Side-chain swaps in an antibody Fv against a DUF1580 domain-containing protein

The surface covered by the antibody ran across helices, loops and a short stretch of strand on the target, a DUF1580 domain-containing protein from a Planctomycetaceae bacterium. The heavy chain lay over a largely nonpolar patch, and the light chain over a cluster of arginines. All structures and binding effects here were computed, not measured.

Target sequence: MSIANAETKDLIPLNQAIRTEIPGEPSASTTWRWITRGLAPADDSEPRIRLAVVFVGRQCFTTRSAIREFMERATQARLARMARTQQRSTDVTDAELTAAGLRKPR

Starting Fv: VH: QVHLVQSGAEVKEPGSSVTVSCKASGGTSVIYDDSWVRQAPGQGLEWMGGIYPNFGFTTSAQRFQGRVTFTADESTTTVYMDLSSLRSDDTAVYYCARLDLFVSDTKDQEIDDYKESWGQGTLVTVSS VL: EIVMTQSPATLSLSSGERATLSCRASRSVDNDLAWYQQKPGQAPRLLIYDAKKRATGFSARFAGSGSGTEFTLTISSLQSEDSAIYYCQQDDDDPPWTFGQGTKVEIK

Co-folded model of the target and the binder:
């Protein structure tokens, strides 16, 4: 899904997209980080997750579909990393509930 | 290859202001950011903020809010840091750091490469 | 604000020894960690990025490891030119992007 194939009408200036298309209205410095360094992937062997953009001269544009794909990939990567770092704690909690008969109230 | 040259050392009175310049030369990009980091004598590094000209915005760490301003002059490839209401604990070496982004000439127009460069540092001494 | 804590404050070793520098984040920063080398009178120089990737111009003797909250810089055979202060920096999602207080590496 190359953003370079986007029609001109689908392009949104990135500074506008920050305000109108991205929940939580991230800071401009955070958004710049997303297009440059990107976010940590699910596994360190994978490419970093970046918001796809097109530069027309000095101006930066994106699309609604690029934003959606970025947010989906970023969310899945964060959930995967959280699951690895919290696996032991989650398993203990499940074991405690099971032992107390609360995990599967019947 | 990108070179950053900062303005010379300054001695300032408390309550005054200082402007430190950071001029980029060499293979610079029109797509870049510039960040500022300071280091008090014998101390560690402290991130201050930066300028992101392609977005038309700046940011600063909360402790400098209201006292620091970043501006860019694209015609001279120079970025400026202005720090006001100086006090003795602002005595430090101030560094600029620049990230130049290069886009592919292919149809994707995606970022192809980065170059990180640091200026030589500018000592600002605020007399007490 | 994420606090970065480095240890030890000073590491004094003989040439050829293995140096191990630690950096701990007050909360997870994923792999958003850099290491910088700074020699007296010089600007910091990027050494390691993304926790484990070595910057161009540094010997394979330098290796970064870790993720989440615990990170390590290892210098496998310490040489005289490695005498410097080493800083870790997190650049997780939002500013401020904070540095550790530094570890000074000295050659006996």
């Amino acid at each position: 899904m190359s953003i370079a194939n986007a029609e001109t009408k689908d392009l949104i200036p990135l500074n506008q997209a920050i305000r109108t298309e991205i929940p939580g209205e991230p800071s401009a410095s955070t958004t710049w980080r997303w297009i440059t360094r990107g976010l940590a992937p699910a596994d360190d062997s994978e490419p970093r997750i970046r918001l796809a953009v097109v530069f027309v001269g000095r101006q930066c544009f994106t699309t609604r579909s690029a934003i959606r794909e970025f947010m989906e990939r970023a969310t899945q990567a964060r959930l995967a990393r959280m699951a690895r770092t919290q696996q032991r704690s989650t398993d203990v909690t499940d074991a405690e509930l099971t032992a107390a008969g609360l995990r599967k109230p019947r | 290859q990108v070179h950053l040259v900062q303005s010379g050392a300054e001695v300032k009175e408390p309550g005054s202001s200082v402007t430190v310049s950071c001029k980029a030369s060499g293979g610079t990009s029109v797509i870049y950011d510039d960040s500022w980091v300071r280091q008090a004598p014998g101390q560690g590094l402290e991130w201050m903020g930066g300028i992101y000209p392609n977005f038309g915005f700046t940011t600063s760490a909360q402790r400098f809010q209201g006292r620091v301003t970043f501006t860019a002059d694209e015609s001279t490839t120079t970025v400026y840091m202005d720090l006001s209401s100086l006090r003795s604990d602002d005595t430090a070496v101030y560094y600029c750091a620049r990230l130049d982004l290069f886009v592919s000439d292919t149809k994707d127009q995606e970022i192809d490469d980065y170059k990180e460069s640091w200026g030589q540092g500018t000592l600002v001494t605020v007399s007490s | 604000e994420i606090v970065m804590t480095q240890s030890p404050a000073t590491l004094s070793l003989s040439s050829g020894e293995r140096a191990t520098l630690s950096c701990r984040a007050s909360r997870s920063v994923d792999n958003d960690l850099a290491w910088y080398q700074q020699k007296p009178g010089q600007a910091p120089r990027l050494l390691i990025y993304d926790a484990k990737k070595r910057a161009t111009g540094f010997s394979a003797r330098f290796a970064g490891s870790g993720s989440g909250t615990e990170f390590t810089l290892t210098i496998s055979s310490l040489q005289s030119e490695d005498s410097a202060i080493y800083y870790c920096q997190q650049d997780d999602d939002d500013p401020p992007w904070t540095f550790g207080q530094g570890t000074k590496v000295e050659i006996k």

Residues were numbered sequentially along each chain, not by an antibody scheme. Each variant was compared with the reference, the best design so far, and its swaps were carried forward only if it became the new reference.

The first variant had tryptophan in place of heavy-chain Tyr114, threonine in place of light-chain Asp30 and leucine in place of light-chain Asp92. Predicted affinity stayed about the same. Position 114 lost its hydrogen bond to target Thr36, position 30 its salt bridge to target Arg81, and position 92 its backbone hydrogen bond to target Arg33. Either these mattered little or new contacts with target Ala4 and Ser27 compensated.

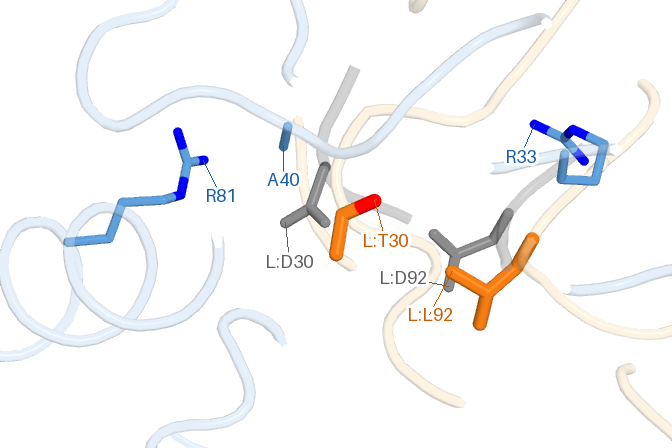
Threonine in place of light-chain Asp30 and leucine in place of light-chain Asp92, old side chains gray and new ones orange, with target Arg33, Ala40 and Arg81 in blue. In every panel, a dashed line is a polar contact in that particular model; the text follows the consensus of the predictions, so the two can differ.

Arginine in place of heavy-chain Asp33 and histidine in place of heavy-chain Phe55 gave a far looser predicted binder. Asp33 had hydrogen-bonded to target Trp32, and the phenylalanine had rested against target Leu14, Ala28, Thr31 and Trp32. The variant could not be placed reliably, so a poor match between these polar replacements and the nonpolar patch remained an inference.

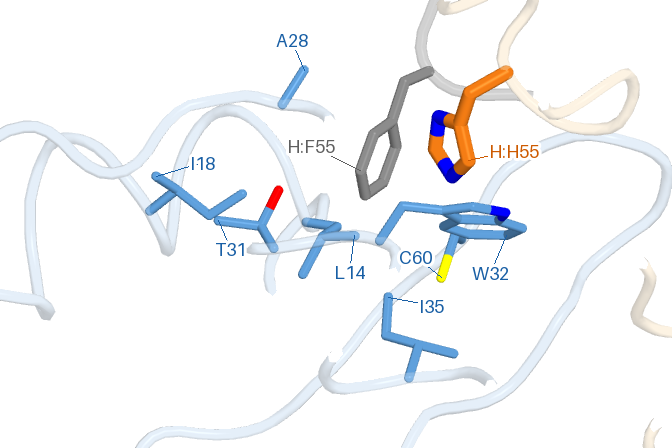
Histidine in place of heavy-chain Phe55, with target Leu14, Ala28, Thr31 and Trp32.

Per the model, phenylalanine in place of heavy-chain Leu101 and alanine in place of heavy-chain Ser104 probably enhanced recognition, and this CDR-H3 variant became the reference. Phe101 met target Trp32 and Thr36 as leucine had, while position 104 made no lasting contact either way. The ring may have filled the space better, though neither swap was tested alone.

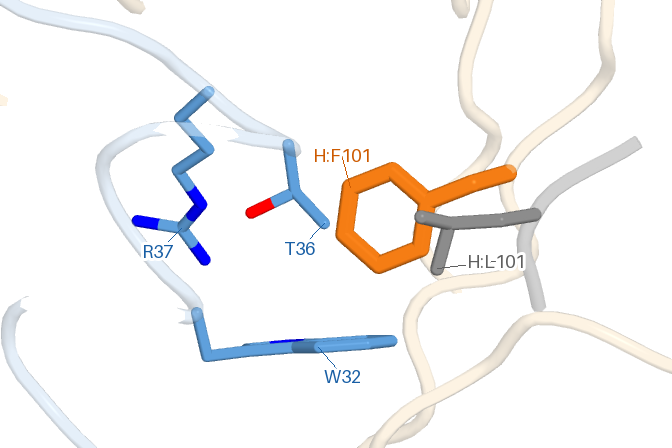
Phenylalanine in place of heavy-chain Leu101, with target Trp32, Thr36 and Arg37.

With methionine in place of heavy-chain Tyr52 and serine in place of heavy-chain Phe57, both in CDR-H2, the complex showed improved computed binding and became the reference. Met52 stayed against target Trp32 and also reached Ser29. Ser57 only grazed target Ala28, where the ring had covered Ala28 and Ser29. The fit of the flexible methionine perhaps outweighed that loss.

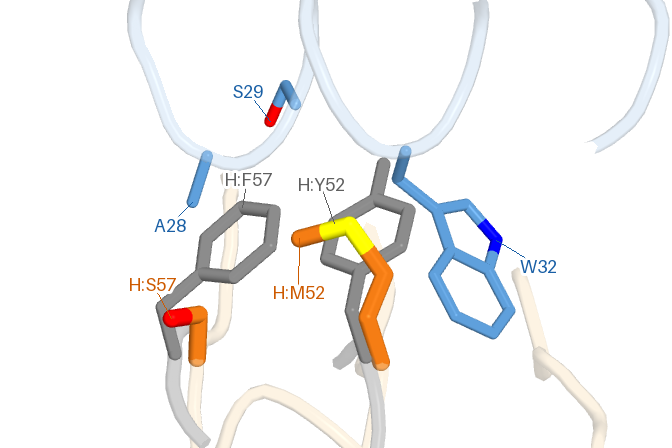
Methionine in place of heavy-chain Tyr52 and serine in place of heavy-chain Phe57, with target Ala28, Ser29 and Trp32.

A light-chain variant with glutamate in place of Asp30, leucine in place of Lys52 and leucine in place of Pro95 was expected to be less able to bind. Glu30 moved its salt bridge from target Arg81 to Arg78, and Leu95 drew away from target Ser29. Leu52 still touched target Asp44 but could not pair with its charge, a plausible cost.

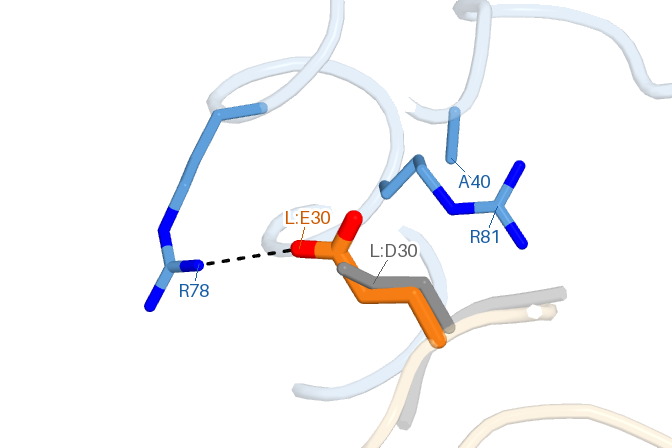
Glutamate in place of light-chain Asp30, with target Ala40, Arg78 and Arg81.

For predicted binding, asparagine in place of heavy-chain Ser57, with serine in place of both light-chain Asp50 and Asp92, was strongly detrimental. Asn57 settled against target Ala28, but Ser50 lost the salt bridge to target Arg48 and Ser92 the backbone hydrogen bond to target Arg33. Since Asp92 had earlier been replaced without net harm, losing Asp50 seemed the likelier cause.

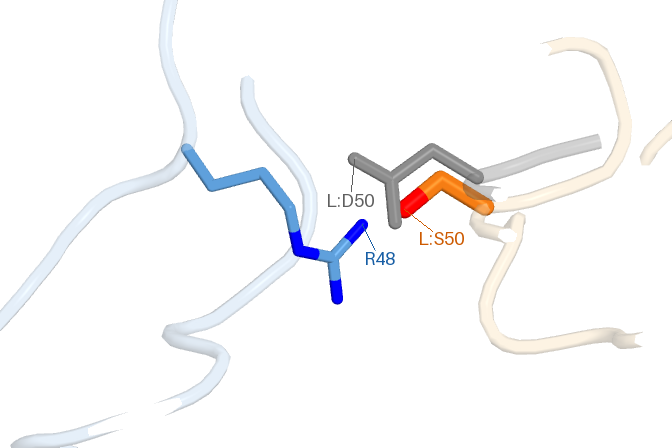
Serine in place of light-chain Asp50, with target Arg48.

The next heavy-chain variant had leucine in place of Ile31, methionine in place of Asn54 and valine in place of Phe101. Predicted affinity went down. Each swapped position lost touch with target Trp32, the hydrogen bond from position 54 to the backbone of target Arg58 disappeared, and the antibody shifted. Uncovering the tryptophan probably contributed.

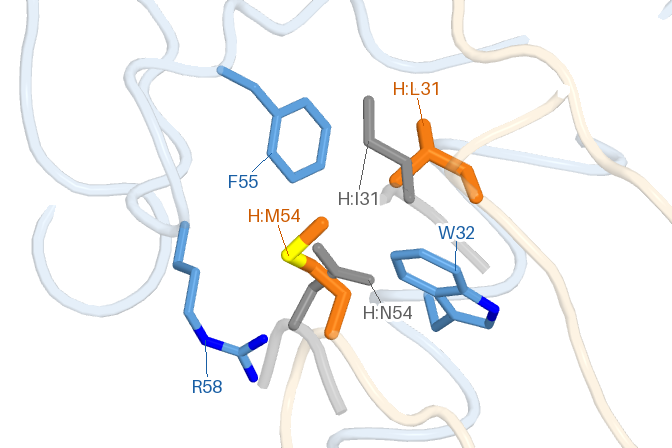
Methionine in place of heavy-chain Asn54 and leucine in place of heavy-chain Ile31, with target Trp32, Phe55 and Arg58.

Phenylalanine in place of both heavy-chain Asn54 and Ser57, with tyrosine in place of light-chain Asp92, gave a tighter predicted binder and a new reference. Phe54 traded a hydrogen bond for broader packing across target Trp32, Phe55 and Arg58. The restored Phe57 covered target Ala28, Ser29 and Trp32, while Tyr92 only brushed target Arg33 and Arg78. Aromatic packing around the tryptophan was a likely explanation.

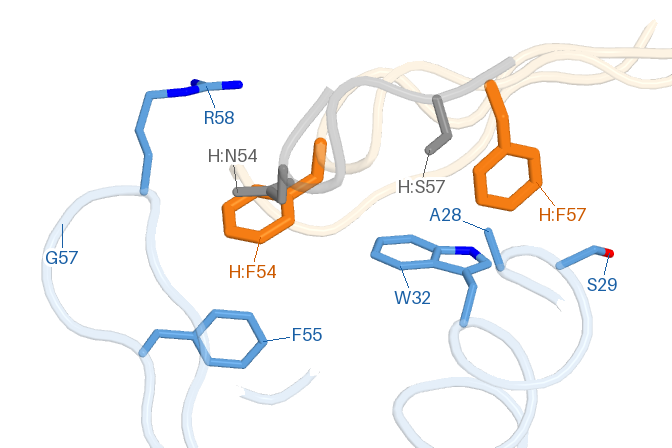
Phenylalanine in place of heavy-chain Asn54 and Ser57, with target Ala28, Ser29, Trp32, Phe55 and Arg58.

In the heavy chain, tyrosine in place of Ile31, proline in place of Glu110 and arginine in place of Tyr114 probably enhanced recognition, per the model, and this variant became the reference. Tyr31 left target Trp32, stayed against target Phe55 and hydrogen-bonded to the backbone of target Gly57. Heavy-chain Phe54 gained contacts with target Arg58 and Cys60, and heavy-chain Phe102 with target Phe55. Pro110 scarcely reached the target. The gains along this strand and loop may have outweighed any repulsion between Arg114 and nearby target Arg37.

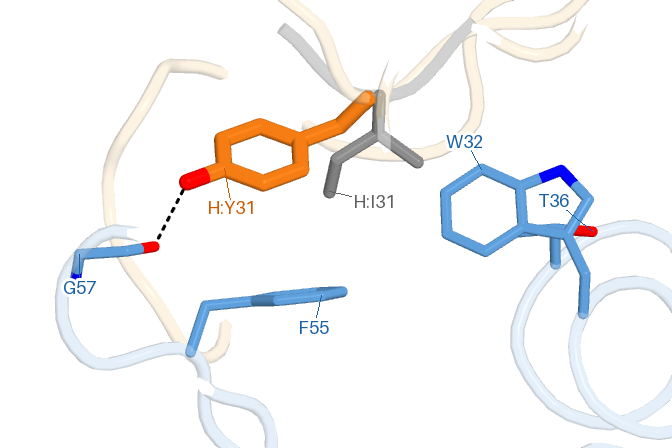
Tyrosine in place of heavy-chain Ile31, with target Trp32, Thr36, Phe55 and Gly57.

With threonine in place of both heavy-chain Met52 and Asp105, and glutamate in place of light-chain Asp30, the complex showed impaired computed binding. Thr52 still met target Trp32, and position 105 stayed clear of the target. Glu30 kept the salt bridge that the reference now made to target Arg78, but lost packing against Ala40 and Arg81. Heavy-chain Phe101 also left target Arg37, suggesting thinner packing overall.

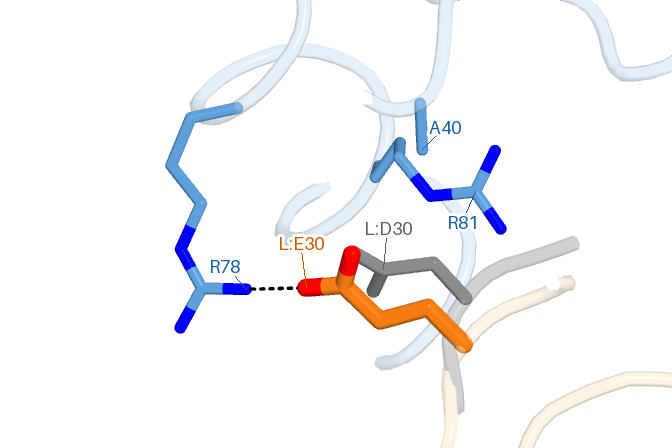
Glutamate in place of light-chain Asp30, with target Ala40, Arg78 and Arg81.

Glutamate in place of both heavy-chain Phe102 and light-chain Asp30 was expected to leave the antibody far less able to bind. Glu102 lost contact with target Phe55, while Glu30 kept target Ala40 and Arg78 but not Arg81. The antibody moved, losing hydrogen bonds to target Gly57 and Arg58. A carboxylate was probably a poor substitute for a ring beside an aromatic partner.

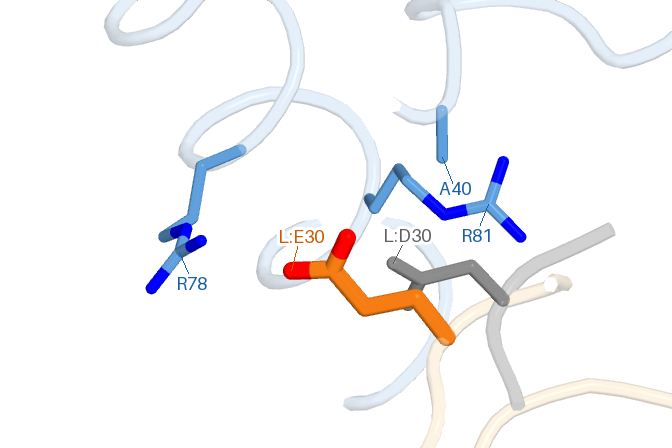
Glutamate in place of light-chain Asp30, shown with target Ala40, Arg78 and Arg81.

For predicted binding, threonine in place of heavy-chain Asp33, aspartate in place of heavy-chain Met52 and tyrosine in place of light-chain Trp97 were together strongly detrimental. Asp33 and Met52 had both engaged target Trp32, whereas Trp97 had only skimmed target Arg33. No trustworthy arrangement emerged, so a lost hydrogen bond and a buried charge beside the target tryptophan were only possible reasons.

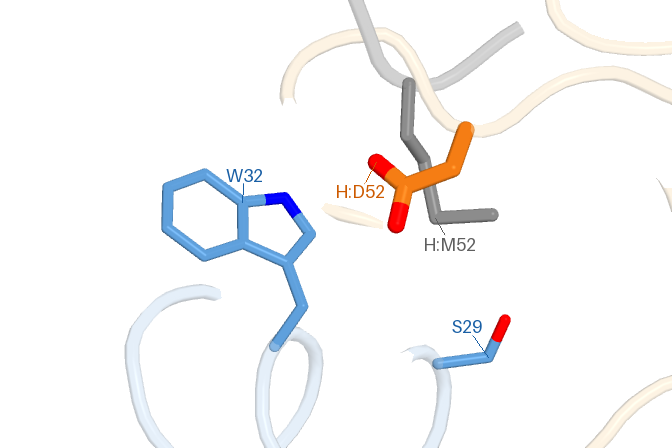
Aspartate in place of heavy-chain Met52, with target Ser29 and Trp32.

Predicted affinity for the variant with threonine in place of heavy-chain Asp105 and phenylalanine in place of heavy-chain Thr106 stayed about the same. Neither CDR-H3 position held a persistent target contact before or after, so the added ring apparently had nothing to rest against.

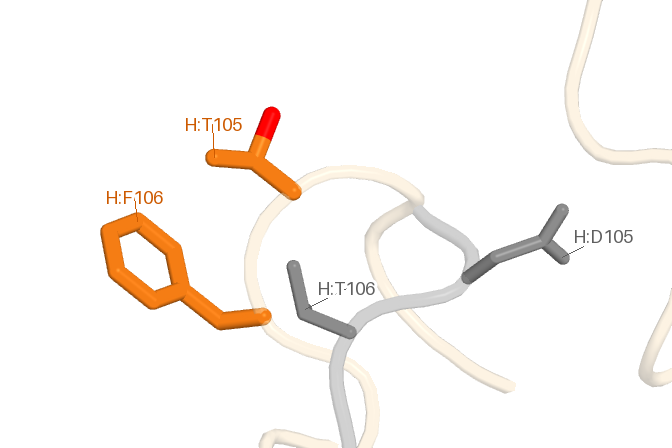
Phenylalanine in place of heavy-chain Thr106 and threonine in place of heavy-chain Asp105, with no target residue near enough to draw.

A heavy-chain variant with tryptophan in place of Val30, phenylalanine in place of Asp33 and glutamate in place of Pro53 was a looser predicted binder. Trp30 merely grazed target Arg58, Phe33 lost the hydrogen bond to target Trp32, and Glu53 lost the backbone hydrogen bond to target Arg58. Neighbouring heavy-chain Tyr31 and Phe54 lost hydrogen bonds too. New contacts from heavy-chain Asp112 to target Pro47 and Arg48 apparently did not compensate.

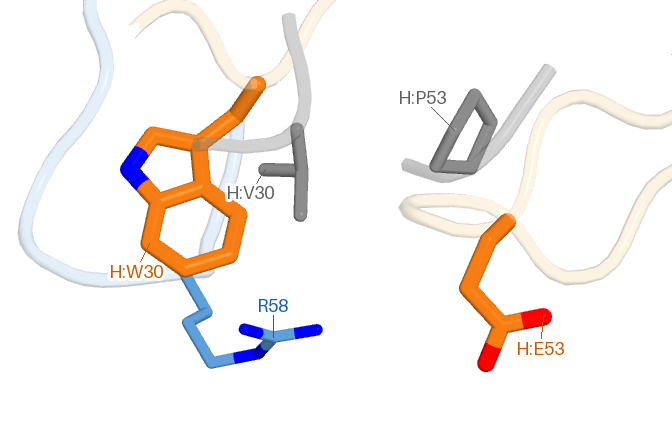
Tryptophan in place of heavy-chain Val30 and glutamate in place of heavy-chain Pro53, with target Arg58.

With isoleucine in place of heavy-chain Asp34, glutamate in place of light-chain Asp30 and serine in place of light-chain Lys52, computed binding was greatly impaired. Ser52 lost the salt bridge to target Asp44, Glu30 retained only target Arg78, and the antibody shifted. Position 34 had no stable target contact in either form, so any effect there was presumably indirect.

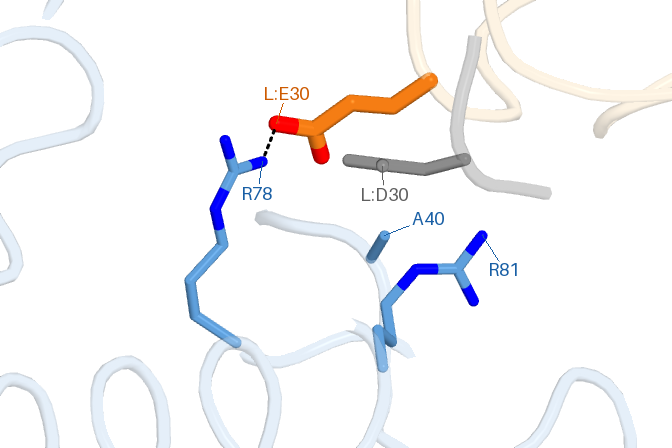
Glutamate in place of light-chain Asp30, alongside target Ala40, Arg78 and Arg81.

For predicted binding, phenylalanine in place of heavy-chain Pro53, leucine in place of heavy-chain Phe101 and asparagine in place of light-chain Asp91 were strongly detrimental as a set. Position 53 again lost its backbone hydrogen bond to target Arg58, suggesting that proline held CDR-H2 in a suitable shape. Leu101 kept target Thr36 but exchanged Arg37 for Trp32. Asn91 turned the salt bridge with target Arg37 into a hydrogen bond, perhaps leaving that charge less well balanced.

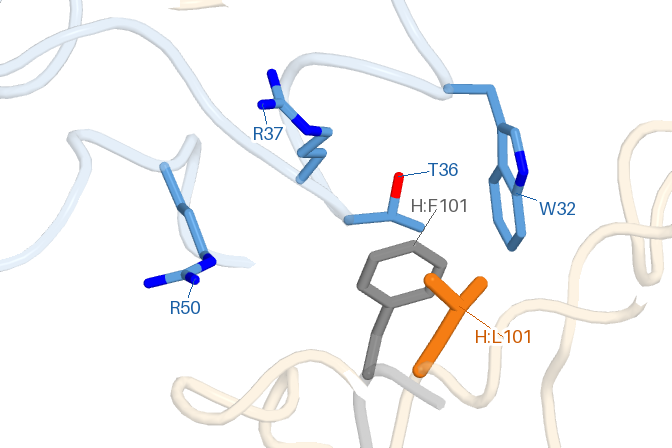
Leucine in place of heavy-chain Phe101, with target Trp32, Thr36, Arg37 and Arg50.

The best design overall was the reference that introduced heavy-chain Tyr31. It was predicted to bind far better than the start, with a confidently modelled interface. It carried heavy-chain Tyr31, Met52, Phe54, Phe101, Ala104, Pro110 and Arg114, plus light-chain Tyr92, while heavy-chain position 57 had returned to phenylalanine.

Final Fv: VH: QVHLVQSGAEVKEPGSSVTVSCKASGGTSVYYDDSWVRQAPGQGLEWMGGIMPFFGFTTSAQRFQGRVTFTADESTTTVYMDLSSLRSDDTAVYYCARLDFFVADTKDQPIDDRKESWGQGTLVTVSS VL: EIVMTQSPATLSLSSGERATLSCRASRSVDNDLAWYQQKPGQAPRLLIYDAKKRATGFSARFAGSGSGTEFTLTISSLQSEDSAIYYCQQDYDDPPWTFGQGTKVEIK

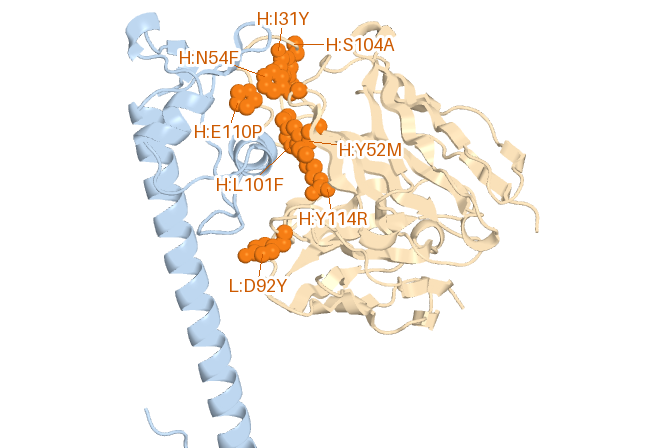
The final complex, with the target pale blue, the antibody pale orange and side chains differing from the start as orange spheres.

Because swaps always came in groups, preferences at single positions remained inferences. In the heavy chain, the predictions favored large nonpolar or aromatic side chains: Met52, Phe54 and Phe55 around target Trp32, Tyr31 and Phe102 against target Phe55, and Phe101 over target Thr36 and Arg37. They also favored keeping heavy-chain Asp33 for its hydrogen bond to target Trp32, and heavy-chain Pro53 for its backbone hydrogen bond to target Arg58.

In the light chain, they favored complementary charge, with Asp32, Asp50 and Asp91 facing target Arg33, Arg37 and Arg48, and Lys52 facing target Asp44. They disfavored variants that neutralized Asp50, Asp91 or Lys52, or that put charge in place of the nonpolar residues covering target Trp32 and Phe55. Glutamate at light-chain position 30 appeared only in variants predicted to bind worse, so aspartate remained the safer choice there.